# Reading an antibody interface with YoeB, mutation by mutation

The target is YoeB, a bacterial mRNA interferase, or toxin that cleaves messenger RNA. The site is a helical stretch near its N-terminus, together with neighboring strands and loops.

Target sequence: MPKIAELRPDLQEYIHVHGLWKKWVKAKSLFENNPFHASLNTELLEPKHRAIYSFRLDKKYRALFVYLGEEVEVFAITKHYRKS

The binder is an antibody Fv with a heavy chain (HC) and a light chain (LC).

Starting design: VH: EVQLVQSGAEVKKPGASVKVSCKASGYTFTSYIYHWVRQAPGQGLEWIGGIFPESGETYYRRKFQGRVTMTADTSTSTVYMELSSLRSEDTAVYYCARLPVPRDYDIYKFDYWGQGTLVTVSS VL: DVQVTQSPSSLSASVGDRVTITCRSSQSINRLFGFNTLSWYLHKPGKAPQLLIYDISNRASGVPDRFSGSGSGTDFTLTISSLQPEDFATYYCLQTYNGIRTFGQGTKVEIK

Structure prediction before any mutation:
Amino acid sequence: MPKIAELRPDLQEYIHVHGLWKKWVKAKSLFENNPFHASLNTELLEPKHRAIYSFRLDKKYRALFVYLGEEVEVFAITKHYRKS
Amino acid sequence: EVQLVQSGAEVKKPGASVKVSCKASGYTFTSYIYHWVRQAPGQGLEWIGGIFPESGETYYRRKFQGRVTMTADTSTSTVYMELSSLRSEDTAVYYCARLPVPRDYDIYKFDYWGQGTLVTVSS
Amino acid sequence: DVQVTQSPSSLSASVGDRVTITCRSSQSINRLFGFNTLSWYLHKPGKAPQLLIYDISNRASGVPDRFSGSGSGTDFTLTISSLQPEDFATYYCLQTYNGIRTFGQGTKVEIK
């Protein structure tokens, strides 16, 4: 069962400022139970050799992560498309 | 109108604790992040830490880890900072400040501050 | 922790002078995977700090256009193009790095 490591304080700030806290809690729970839960749309990003993955928080936002053994480090949260 | 109103001045002895309050009005309290900054006499500004009232999560500058506790009461729209094991160098004016929720993603600015709370630590 | 050094620590100037304050950080502002930025605040005795510049170069609401910010990497500058009587104060840069806030030591701008 992959466990997501504690978020860096700047990422915690970002998810709160953008109103993503509840979505983060839900996505983290889904991920730690099954990283491939359909609502997460977990992807291995190109180029694949860098082993960088993403999962959705919602329609706009994704978490970018790497595996560190059995632990997962989220290192960025990004919009899926540009701000209108 | 947006306001952050802090509790009154305090005089404490070394080793005691102090709890400063910061009451928000004029906006949705839980949509913001609250930070604490202090200024000791003759010194510059020093950031202490922050709290997210929605989640209750906190983060502190390493220097204050273990001595500071920040809390929020959503029913009264108030954040608190408690500093324990007070020393004379903790004498300072303590400010609360809010971090705005950016609608256009202009983030990471303290746009509104409380009026400041003087905490004096003396024998 | 990030270290932030402001220069000069104090200066004396006259109304109408151009004033330049610099801020140097031990950590470069890199936004690829983090939310790192630098801002400038004004502080007068007996008052709360006041935001002047956020995100390096953006003036806060109500801040006159004589205030400007610039810089990149580790080196940042606040410029006051023509100093006014209300501008005599202490100025602070603030770096946010990985959510941790570090103020410069301050620059006191005094009447010459």

Numbering runs sequentially along each chain and follows no antibody scheme. Binder residues carry HC or LC, and all others belong to the target. Every structure and outcome here is computed, with no binding experiment behind it.

The starting design is the first running best. It surrounds Glu13 with hydrogen bonds from HC His35 and HC Tyr59 and a salt bridge from LC Arg101, while HC Phe52 lies against Gln12, Glu13 and His16.

## LC T96N

True or false: with LC T96N, the binder is predicted to bind less well than the running best? False; it does about as well.

Neither threonine nor asparagine makes steady contact from this CDR-L3 position, which may explain the tolerance. LC Phe35 loses its packing on Tyr14 at no evident cost. The running best stays.

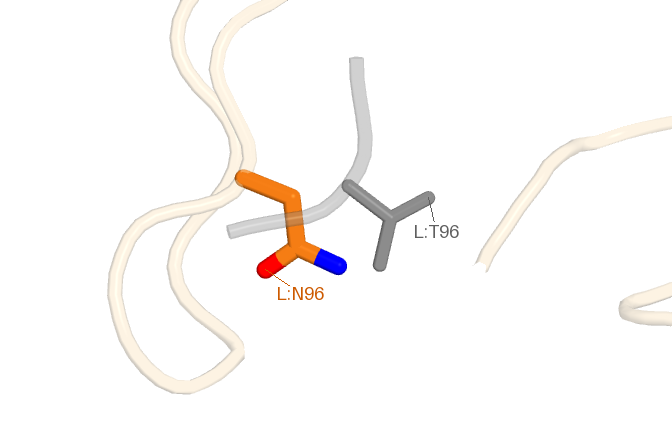
LC T96N has no target residue near enough to draw; close-ups show old side chains in gray, new ones in orange and target residues in blue. Here and below, any dashes link polar atoms that lie close in one sampled model; only those that persist from model to model count as bonds in the text.

## HC D104Q

What affinity change is expected for HC D104Q? A decrease.

The mutation removes a negative charge from CDR-H3, and the design cannot be placed reliably on the target. HC Asp104 has no steady partner in the starting design, so its contacts do not explain the loss.

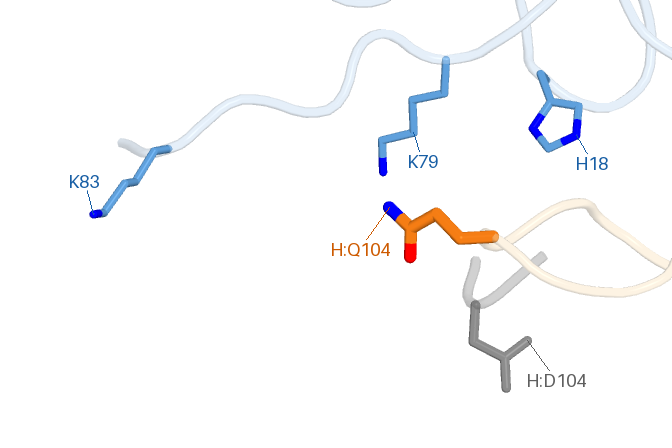
HC D104Q is shown with target His18, Lys79 and Lys83.

## HC Y105G + LC F33N

If we swap in HC Y105G + LC F33N, does the modelled hold change? Yes, it weakens.

HC Tyr105 has no steady contact beforehand, while LC Phe33, in CDR-L1, rests on Phe75 and Ala76 and has a backbone hydrogen bond with Arg8. Without both rings, no dependable bound arrangement emerges. Neither mutation can be blamed alone.

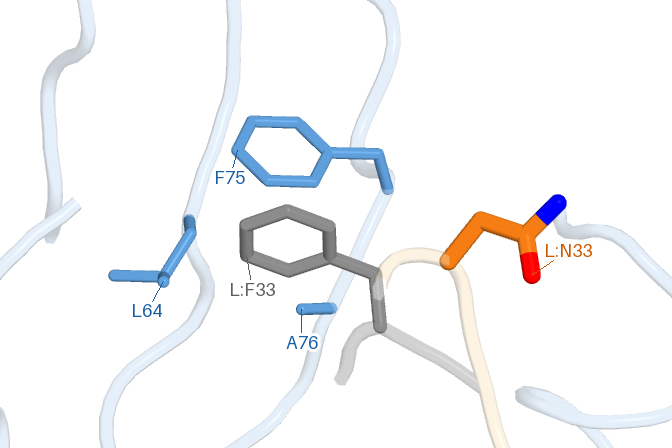
LC F33N is shown with target Leu64, Phe75 and Ala76.

## HC P102D

Which way does predicted binding move with HC P102D? Sharply upward.

In CDR-H3, HC Pro102 only grazes Val17. Aspartate forms a backbone-to-backbone hydrogen bond with Val17 and a backbone bond with His18. Proline lacks an amide hydrogen and restricts the chain, so replacing it plausibly lets the loop settle against the helix.

HC Arg103 also gains a backbone bond with His18, and HC Glu57 engages Gln12, while HC Ile107 leaves Val17. This design becomes the running best.

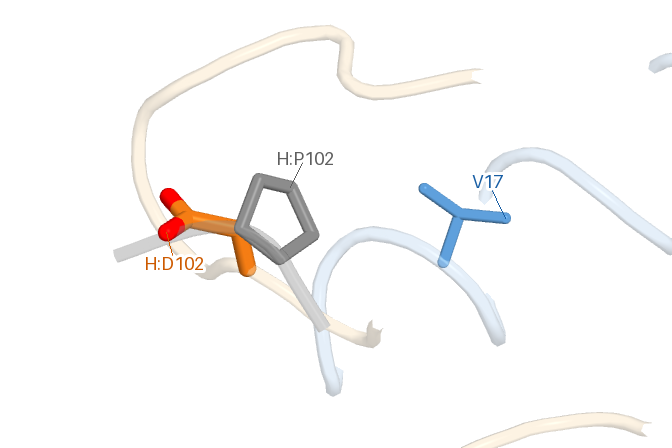
HC P102D is shown with target Val17, the old binder laid onto the new pose.

## HC S55L

Would you expect the binder to attach better after HC S55L? No, it is predicted to attach far less well.

HC Ser55, in CDR-H2, hydrogen-bonds to His16 and nestles against His16 and Trp21. Leucine keeps only the Trp21 contact, probably because it is bulkier and has no hydroxyl. HC Glu57 picks up a bond to His16 but stops packing on Gln12.

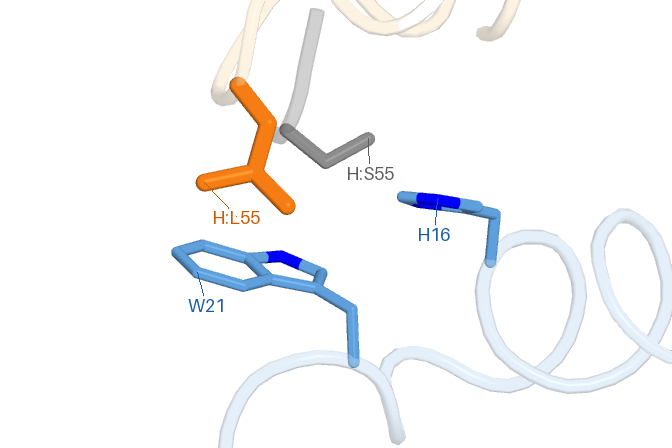
HC S55L is shown with target His16 and Trp21.

## HC D104T

True or false: with HC D104T, predicted binding matches the running best? False; it is much weaker.

In the running best, HC Asp104 now has a salt bridge with Lys60 and a backbone hydrogen bond with Lys79. Neutral threonine keeps neither. HC Asp102 also loses its bond to Val17, and HC Glu57 leaves Gln12, suggesting that the charge pair steadies the wider interface.

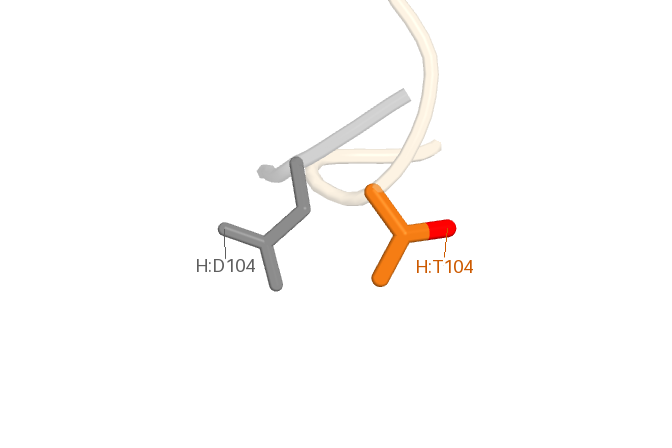
HC D104T is shown with the old binder laid onto the new pose and no target residue near enough to draw.

## HC Y105G

What is the expected affinity change for HC Y105G? A decrease.

HC Tyr105 merely brushes His18, and glycine actually gains a backbone hydrogen bond there, so the contacts do not account for the result. Glycine may make CDR-H3 too flexible.

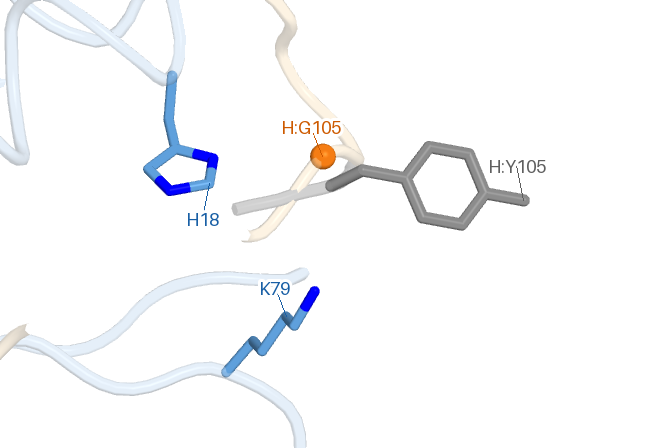
HC Y105G is shown with target His18 and Lys79.

## LC T96N + N98R

If we swap in LC T96N + N98R, does the binder hold on any differently? Yes, it is predicted to hold on better.

In CDR-L3, LC Asn96 now just reaches Glu13. LC Arg98 lies against Asp10, as the asparagine did, and its charge may complement that acid, although it also approaches the like-charged Arg8.

LC T96N alone changes little in the starting design, which points toward the arginine, but LC N98R is never tested alone. Both mutations enter the running best.

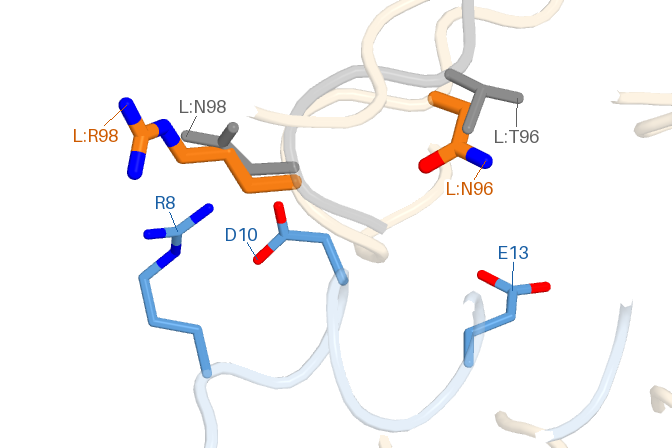
LC T96N + N98R is shown with target Arg8, Asp10 and Glu13.

## HC S55N

Which direction does computed binding move with HC S55N? Downward.

Asparagine preserves serine's hydrogen bond to His16 and its packing on His16 and Trp21. However, HC Glu57 no longer packs against Gln12 or Trp21, and LC Phe33 leaves Ala76. The bond alone seems insufficient, and a larger side chain may disturb the surrounding fit.

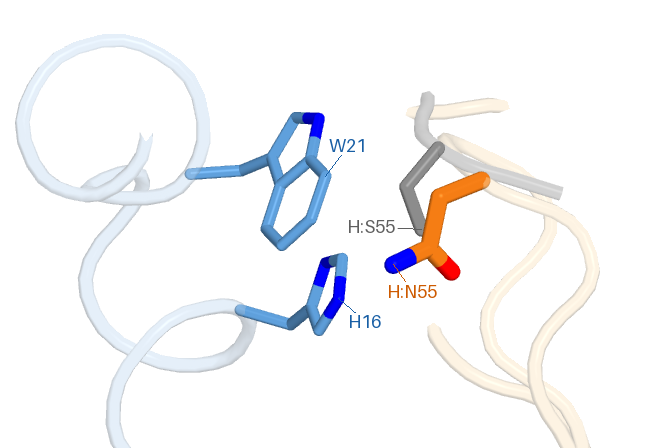
HC S55N is shown with target His16 and Trp21.

## HC R103P

Can you say whether the binder attaches better after HC R103P? It is predicted to attach less well.

HC Arg103, in CDR-H3, pairs with Asp58, leans on Tyr61 and has backbone hydrogen bonds with His18 and Tyr61, though it sits near the positive Lys23. Proline retains only the backbone bond with Tyr61. The lost charge and constrained backbone probably outweigh new packing by HC Glu57 on His16.

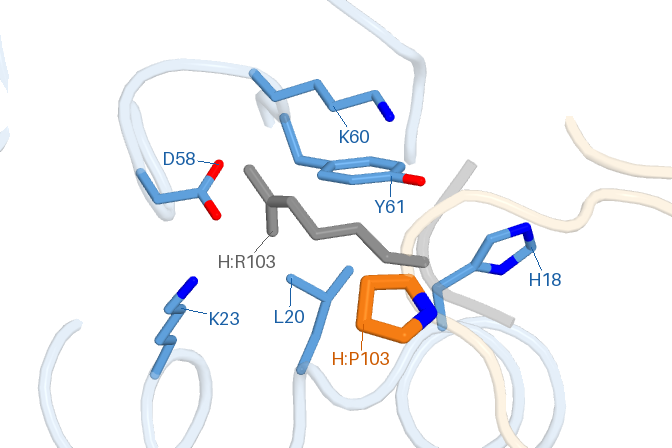
HC R103P is shown with target His18, Leu20, Lys23, Asp58, Lys60 and Tyr61.

## HC D104G

True or false: with HC D104G, predicted binding differs from the running best? True; it is far weaker.

Like threonine, glycine gives up Lys60 and Lys79. HC Glu57 again leaves Gln12, and HC Asp102 loses its bond with His18. New contacts at Pro9 and Asp10 do not compensate, strengthening the inference that aspartate anchors this loop.

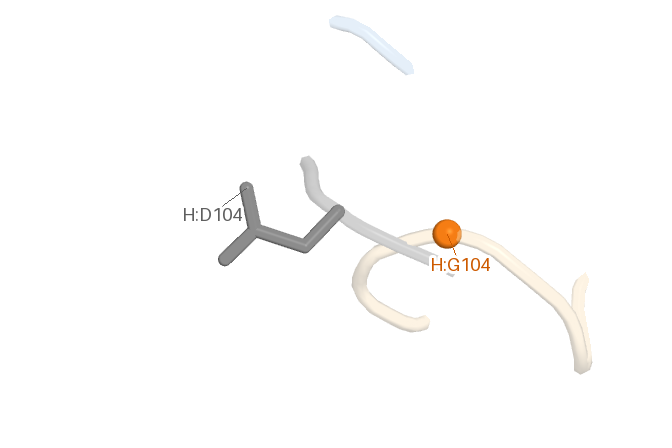
HC D104G is shown with the old binder laid onto the new pose and no target residue near enough to draw.

## LC F33M

What affinity change is expected for LC F33M? None to speak of.

LC Phe33 touches Phe75 and Ala76 and has a backbone bond with Arg8, whereas methionine finds no lasting partner. Those contacts apparently contribute little in this design. The running best keeps phenylalanine.

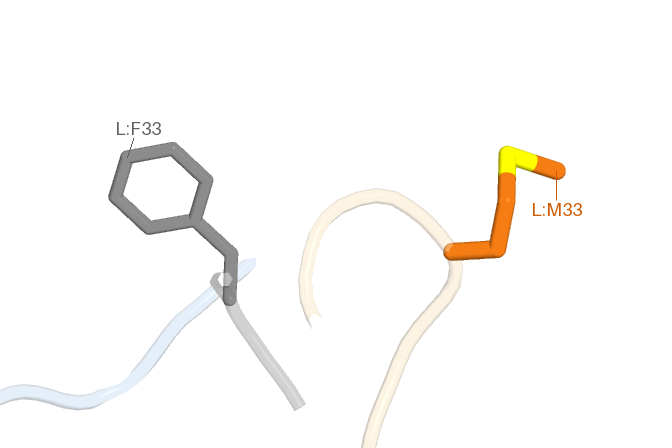
LC F33M is shown with the old binder laid onto the new pose and no target residue near enough to draw.

## LC G99N

If we swap in LC G99N, does the modelled hold change? Yes, it weakens greatly.

LC Gly99, in CDR-L3, skims Asp10 and Glu13. With asparagine, the binder's placement becomes uncertain. Such light contacts explain little, but there may be no room for a side chain, or the loop may need backbone angles that favor glycine.

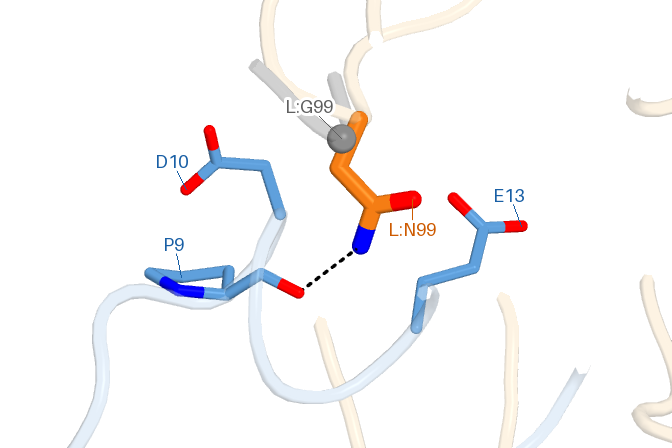
LC G99N is shown with target Pro9, Asp10 and Glu13.

## HC I33K + R103N

Which way does predicted binding move with HC I33K + R103N? Steeply downward.

HC Ile33, in CDR-H1, covers His16 and Val17, where lysine could bury a charge. Asparagine, meanwhile, cannot reproduce the salt bridge from HC Arg103 to Asp58. No trustworthy complex emerges, and either mutation or both could be responsible.

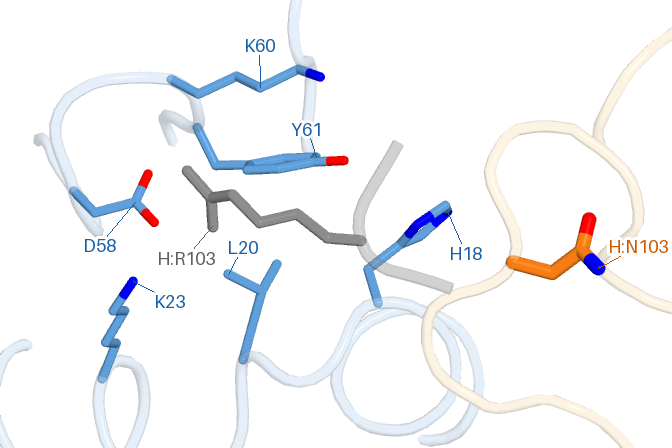
HC R103N is shown laid onto the earlier design's pose, with target His18, Leu20, Lys23, Asp58, Lys60 and Tyr61.

## HC R103Y

Would you expect the binder to attach better after HC R103Y? Yes, it is predicted to attach better.

Tyrosine keeps the backbone bonds with His18 and Tyr61 and trades the Asp58 salt bridge for a hydrogen bond. Its packing extends beyond Tyr61 to Leu20, Asp58 and Lys60, and the like-charge encounter with Lys23 disappears. Broader packing and less repulsion plausibly both help. This design becomes the running best.

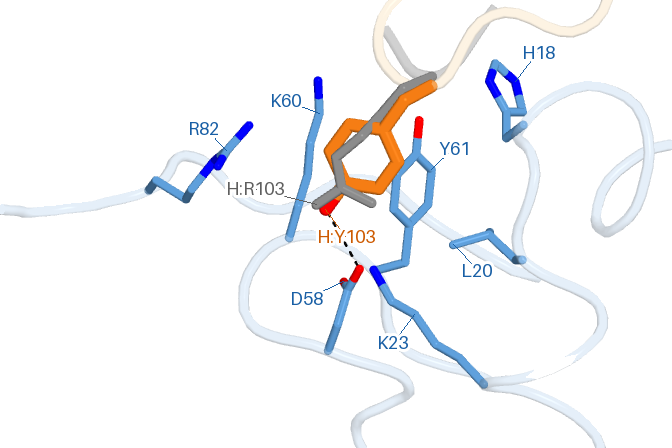
HC R103Y is shown with target His18, Leu20, Lys23, Asp58, Lys60, Tyr61 and Arg82.

## HC S55I

True or false: with HC S55I, the binder is predicted to bind less well than the running best? True.

Isoleucine still touches His16 and Trp21 but cannot supply serine's hydrogen bond. HC Glu57 bonds to His16 instead, and HC Glu54 loses Trp21. Taken with leucine and asparagine, this suggests that the position needs both small size and polarity.

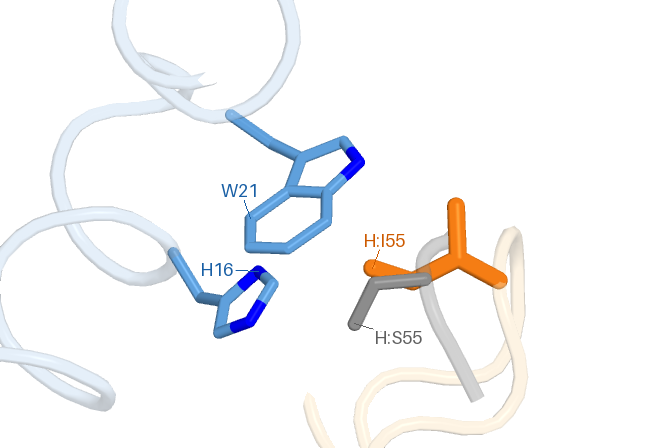
HC S55I is shown with target His16 and Trp21.

## HC Y103E

What is the expected affinity change for HC Y103E? A decrease.

Glutamate retains the backbone bonds with His18 and Tyr61 but loses the ring's packing and the bond to Asp58, which may repel it. HC Leu99 also leaves Val17, and HC Asp106 loses its salt bridge with Lys79. The running best keeps tyrosine.

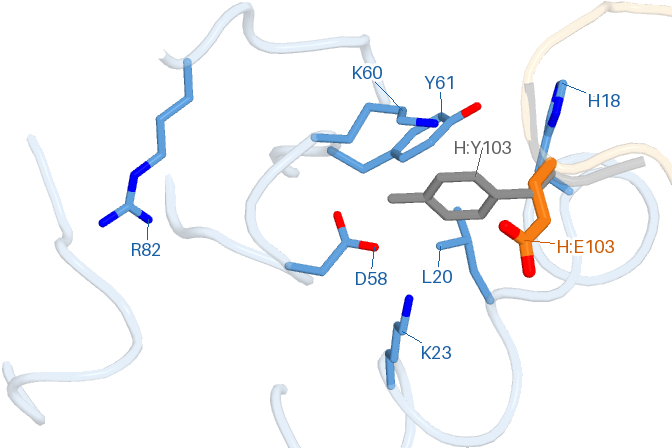
HC Y103E is shown with target His18, Leu20, Lys23, Asp58, Lys60, Tyr61 and Arg82.

## HC P102D + R103Y with LC T96N + N98R

The best design overall carries these mutations and is predicted to bind far better than the start, with a confidently modelled interface.

Final design: VH: EVQLVQSGAEVKKPGASVKVSCKASGYTFTSYIYHWVRQAPGQGLEWIGGIFPESGETYYRRKFQGRVTMTADTSTSTVYMELSSLRSEDTAVYYCARLPVDYDYDIYKFDYWGQGTLVTVSS VL: DVQVTQSPSSLSASVGDRVTITCRSSQSINRLFGFNTLSWYLHKPGKAPQLLIYDISNRASGVPDRFSGSGSGTDFTLTISSLQPEDFATYYCLQNYRGIRTFGQGTKVEIK

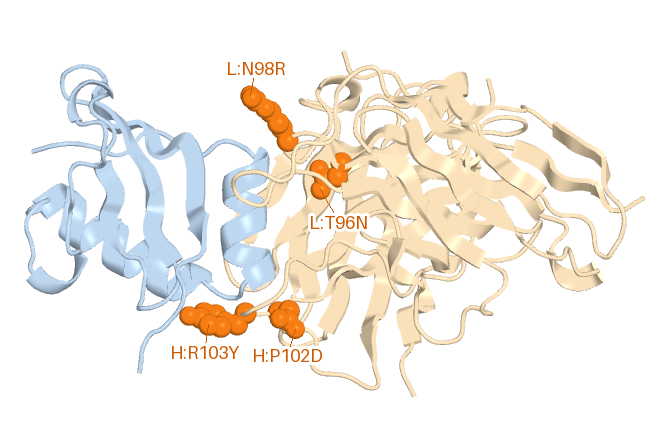
The whole final complex shows the target in pale blue and the binder in pale orange, with side chains that differ from the start as orange spheres.

## What does YoeB want from a binder?

The predictions favor a CDR-H3 whose backbone hydrogen-bonds with Val17 and His18, with aspartate preferred to proline at HC 102. At HC 103 they favor tyrosine, whose ring spans Leu20, Lys60 and Tyr61 and whose hydroxyl suits Asp58. Acidic HC Asp104 and HC Asp106 meet Lys60 and Lys79, though only the former is tested by mutation.

Along the helix, the favored design keeps small, polar HC Ser55 beside His16 and Trp21, hydrophobic packing from HC Ile33 and HC Phe52, and positive LC Arg101 at Glu13. LC Asn96 and LC Arg98 are favored as a pair, while LC 33 tolerates methionine.

The predictions argue against enlarging HC Ser55 or LC Gly99, replacing HC Asp104 with a neutral residue, putting proline or glutamate at HC 103, and trimming HC Tyr105 to glycine.